Client: The target is an acyl carrier protein from Actinomycetes: MTSPHTVEHTVLTVLSQILATTADDLRANPVLANYEWDSYSSLEALAQLESDLGIRFDLRAFNAASTVDDVIALAA

The starting antibody Fv is: VH: QVQLQQSGAELVKPGASVKLSCTPSGFSVTDYDMQWVKQRPEQGLEWIGRIDVGNNVIKYDPKFQGKATITADTSSNTAYLQLSSLTSEDTAVYYCASMKIDIEDLTIETYWGQGTTVTVSS VL: DIEMTQSPSSLGVSVGEKVTMSCKSSQNLFQSVLKKNFLAWYQQKPGQSPKLLIYWASTRASGVPDRFTGTGSGTDFTLTISSVKAEDLAVYYCQQFYSGILTFGAGTKLELK

Where do they meet?

Consultant: The site spans target loop residues E36, W37 and D38 and a helical surface including S39, Y40, L43, R60 and N63. Antibody residues carry HC for heavy chain or LC for light, numbered sequentially along each; unlabelled residues are the target's. Every structure here, and every verdict on binding, is computed rather than measured.

Initially, HC R50 forms a salt bridge with D38, HC K59 with E36, and HC E104 with R60. Hydrophobic side chains from both CDR3 loops rest against Y40.

Client: What does HC V57K + HC I103T + LC S99M do?

Consultant: Predicted binding is much weaker than at the start. HC V57 lay against E36 and D38, and HC I103 against S39, L43 and N63, while LC S99 only grazed Y40. Losing hydrophobic packing could matter, but the design has no reliable pose to inspect.

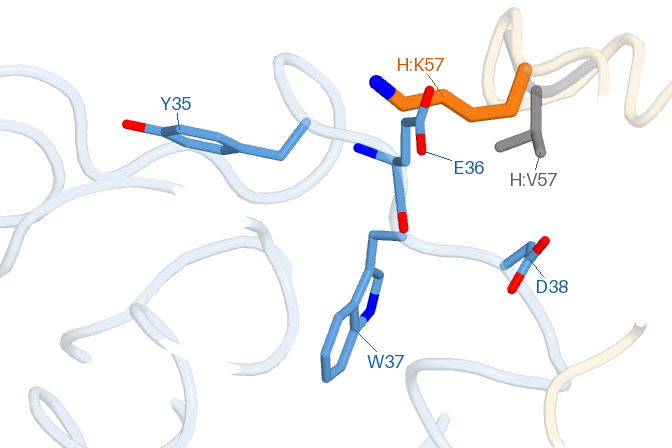
HC V57K overlaid on the earlier pose near E36 and D38, with the old side chain gray, the new orange and target residues blue. Throughout, dashed lines are the polar contacts of just the one model drawn; some don't hold up in repeat predictions, and the text doesn't count them.

Client: And HC D52E + HC N55K, both in CDR-H2?

Consultant: Predicted affinity increases, making this the current lead. HC E52 remains near the like-charged D38, but now hydrogen-bonds to the side chain and backbone of S39, plausibly thanks to its extra methylene. HC K55 touches W37 and D38 as asparagine did, and its positive charge may suit this acidic spot. Either edit could be responsible.

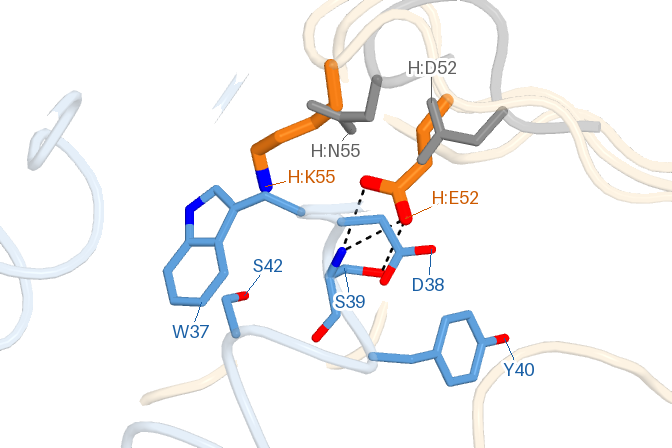
HC D52E + HC N55K beside W37, D38 and S39.

Client: What about adding HC L106K + LC L102Y?

Consultant: The pair is predicted to be helpful and joins the current lead. LC L102 had only a marginal contact with Y40; tyrosine packs against it and adds a hydrogen bond. HC K106 gives up leucine's contact with L43, while LC V33 gains L43 and L46, and LC F38 gains Y40. Fuller light-chain coverage may explain the improvement.

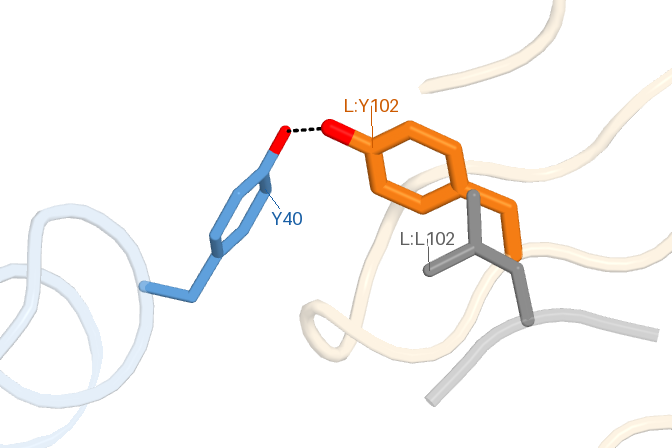
LC L102Y next to Y40.

Client: How does HC R50K + HC E104Y + LC S32I compare?

Consultant: It scores far below the current lead, and the pose moves. HC K50 keeps the D38 salt bridge but lacks arginine's packing on Y40. HC Y104 touches L59, having no charge to pair with R60. LC I32 loses a faint contact with A47. The two heavy-chain losses are the likelier causes.

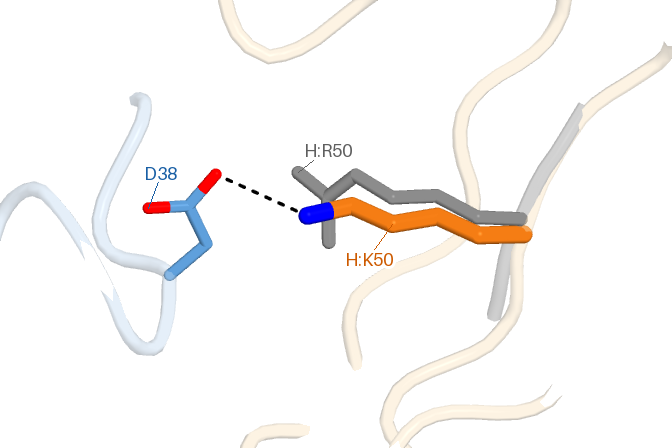
HC R50K near D38, with the old binder overlaid on the new pose.

Client: What happens with HC K55L + LC F38N?

Consultant: Predicted affinity decreases sharply, and no dependable pose emerges. HC K55 sat against D38, and LC F38 against Y40 and L43. Leucine offers an acid no charge partner, and asparagine is a small, polar substitute for a ring, so both edits are suspect.

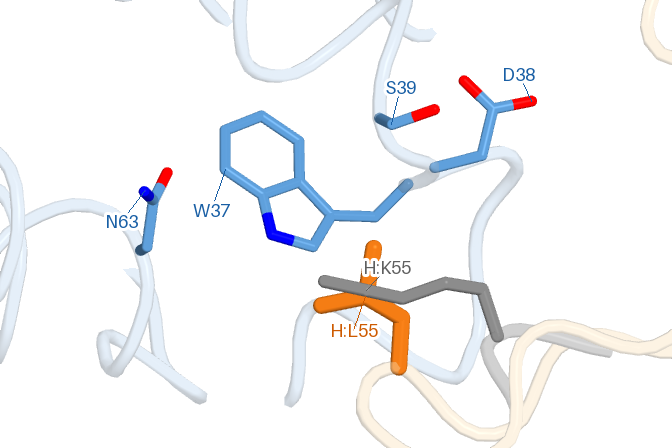
HC K55L with W37, D38, S39 and N63.

Client: And HC E52D + HC D102T + LC Y102F?

Consultant: Predicted binding is far weaker. The shorter HC D52 loses the S39 hydrogen bonds, and LC F102 still packs on Y40 but has no hydroxyl to bond with it. LC F38 also leaves Y40. HC 102 has no lasting target contact either way. The lost bonds may contribute, but three edits obscure the cause.

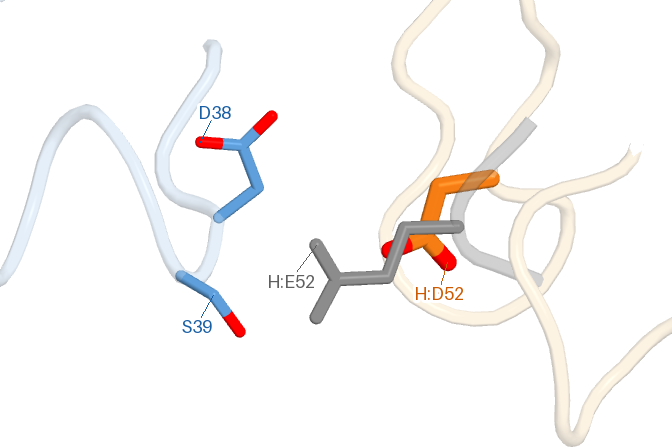
HC E52D beside D38 and S39.

Client: What of HC I103E + HC T110D in CDR-H3?

Consultant: Together they are predicted to be harmless but no gain, so neither is kept. HC 103 trades packing on L59 and N63 for a hydrogen bond to N63, while HC 110 stays off the target. HC K59 gains a salt bridge to D38, but LC V33 and LC F38 lose L43, perhaps cancelling any benefit.

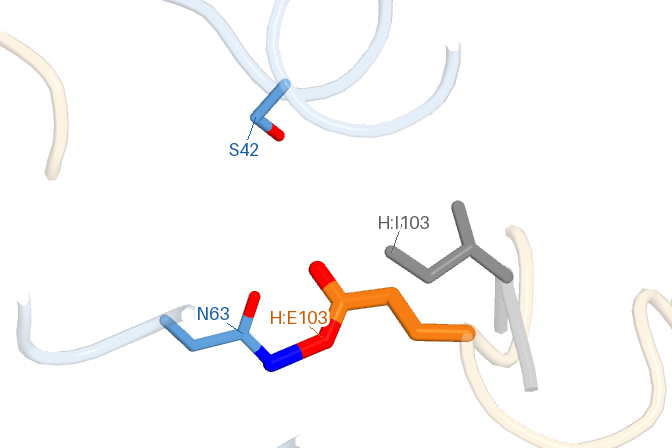
HC I103E near S42 and N63, with the old binder overlaid on the new pose.

Client: And HC I58T + HC I103E + HC T107I?

Consultant: Predicted affinity is higher, and all three enter the current lead. HC E103 again hydrogen-bonds to N63, whose amide suits a carboxylate, and now also packs on L43, as does LC Q31. HC 58 and HC 107 make no steady target contact before or after. They might shape the loops, since HC I103E brought no gain with its previous partner.

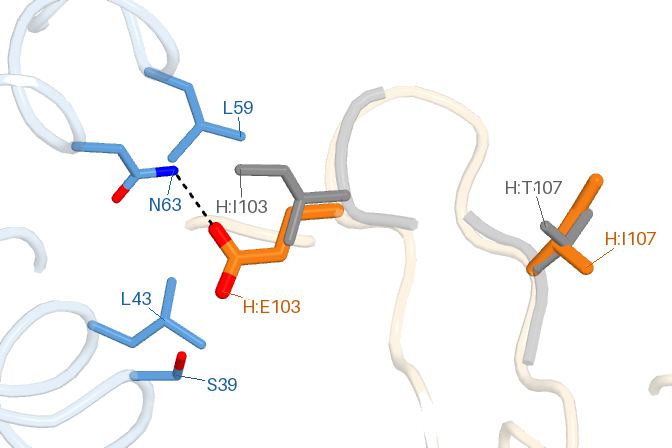
HC I103E + HC T107I with S39, L43, L59 and N63.

Client: How does HC D33K + LC G100A fare?

Consultant: It is predicted to be very harmful. Both original residues just brushed Y40. HC K33 gains a hydrogen bond to S39, and LC A100 skims D38 and Y40, but HC V57 loses E36 and LC F38 loses L43. These modest changes do not readily explain so large a drop.

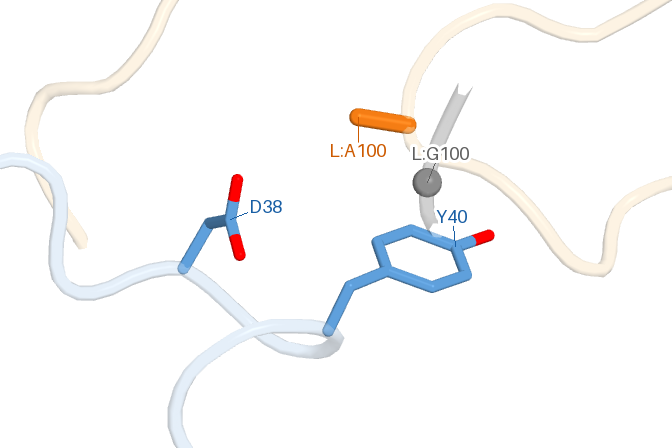
LC G100A near D38 and Y40.

Client: What about HC R50Y + LC K35Y + LC F38Y?

Consultant: This design scores well below the current lead and has no trustworthy pose. Tyrosine cannot reproduce HC R50's salt bridge with D38, and at LC 38 it adds a hydroxyl where phenylalanine met Y40 and L43. Removing LC K35's positive charge near R56 might ease repulsion, but any benefit is hidden.

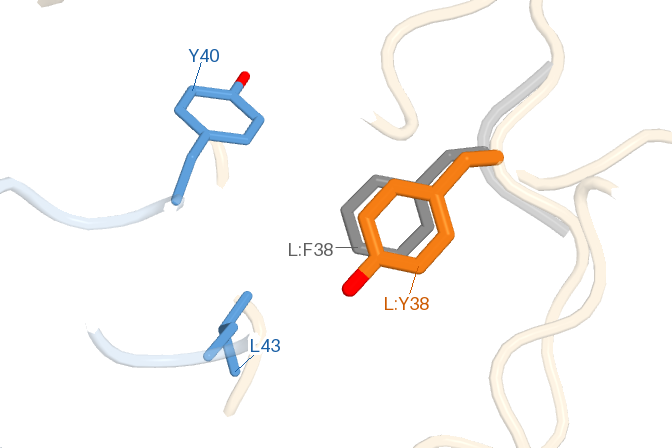
LC F38Y overlaid on the earlier pose beside Y40 and L43.

Client: And HC E52W + HC E104L + LC S32T?

Consultant: Predicted affinity is much lower, with the pose unresolved. Tryptophan may crowd the spot where HC E52 bonded to S39, and leucine cannot maintain HC E104's salt bridge to R60. LC S32 had only slight contact with A47, making it a less likely cause.

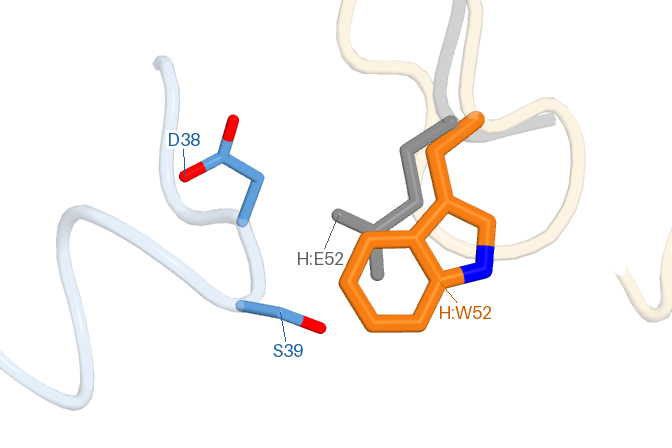
HC E52W overlaid on the earlier pose beside D38 and S39.

Client: What does LC F97Y + LC Y102W do in CDR-L3?

Consultant: Predicted binding is considerably weaker. LC 97 stays at the fringe of Y40, while LC W102 loses tyrosine's hydrogen bond and most of its packing there. LC F38 loses Y40 too, although HC D33 gains a hydrogen bond to it. The larger indole may fit poorly.

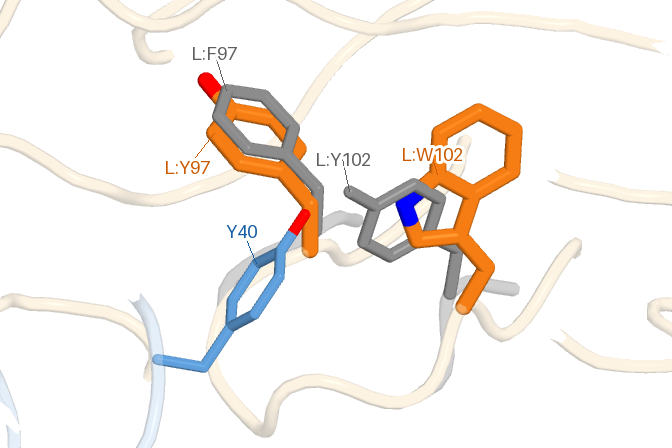
LC F97Y + LC Y102W around Y40.

Client: And HC D33G + LC Y102W?

Consultant: Predicted affinity decreases steeply. LC W102 again scarcely reaches Y40, and HC G33 loses aspartate's light touch on it. The binder repositions, breaking the salt bridge from HC E104 to R60. Two similar results cast suspicion on tryptophan, though it never appears alone.

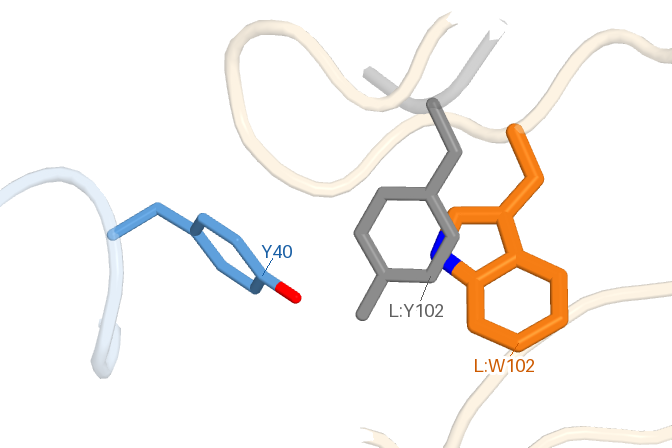
LC Y102W beside Y40.

Client: What about HC E52D + LC Y98L + LC Y102L?

Consultant: Predicted binding is essentially unchanged, and the current lead stays. HC D52 loses the S39 hydrogen bonds, LC L102 packs on Y40 without bonding to it, and LC 98 remains peripheral to Y40. So those bonds appear dispensable in this setting. The contacts do not explain why the earlier design with HC E52D fared so differently.

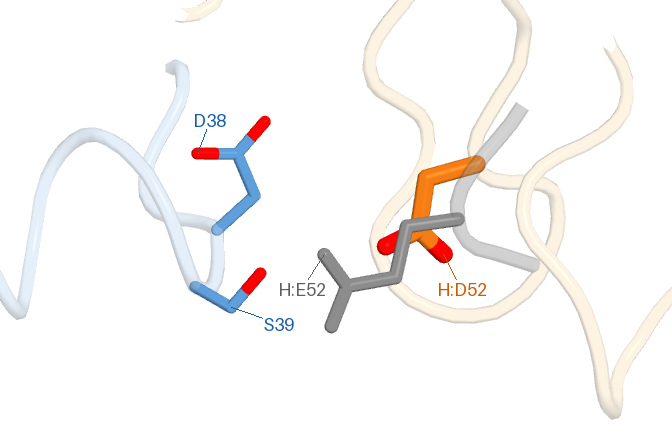
HC E52D near D38 and S39.

Client: And HC E52G + LC L34M?

Consultant: The pair is predicted to be strongly harmful, leaving no credible pose. Glycine removes the side chain that met S39 and may loosen CDR-H2, while flexible methionine replaces a leucine resting on L43. Their effects cannot be separated.

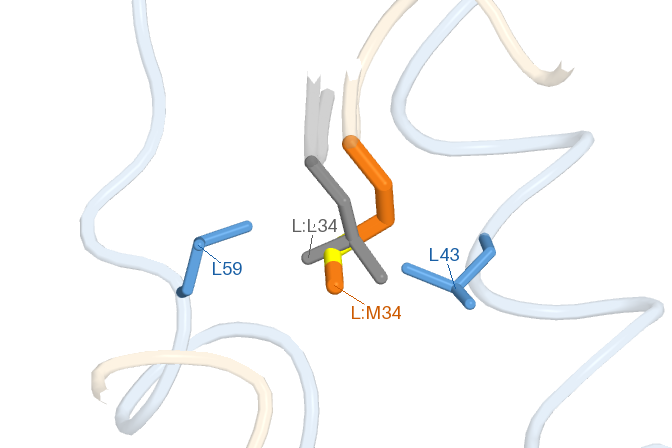
LC L34M with L43 and L59.

Client: Which design is best overall?

Consultant: The one carrying HC D52E + HC N55K + HC I58T + HC I103E + HC L106K + HC T107I + LC L102Y. Its predicted binding is far stronger than at the start, and its interface is modelled with confidence.

Its sequence is: VH: QVQLQQSGAELVKPGASVKLSCTPSGFSVTDYDMQWVKQRPEQGLEWIGRIEVGKNVTKYDPKFQGKATITADTSSNTAYLQLSSLTSEDTAVYYCASMKIDEEDKIIETYWGQGTTVTVSS VL: DIEMTQSPSSLGVSVGEKVTMSCKSSQNLFQSVLKKNFLAWYQQKPGQSPKLLIYWASTRASGVPDRFTGTGSGTDFTLTISSVKAEDLAVYYCQQFYSGIYTFGAGTKLELK

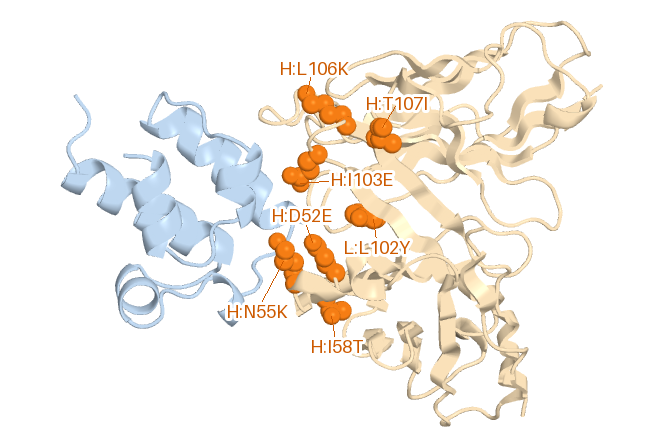
The final complex, with the target pale blue, the binder pale orange and changed side chains as orange spheres.

Client: So what does this target want from a binder?

Consultant: The predictions favor complementary charges around a hydrophobic patch: HC R50 for D38, HC K59 for E36 and HC E104 for R60. For packing, they favor LC F38 on Y40 and L43, with aliphatic LC V33 and LC L34 on L43. Tyrosine at LC 102 suits Y40, though leucine can serve. HC 52 takes an acidic side chain, with glutamate reaching S39, and HC E103 can bond to N63.

They disfavor tryptophan at LC 102, tryptophan or glycine at HC 52, more polar residues at LC 38, and replacing HC R50, HC E104 or HC D33. Every design combines edits, so these preferences remain inferences.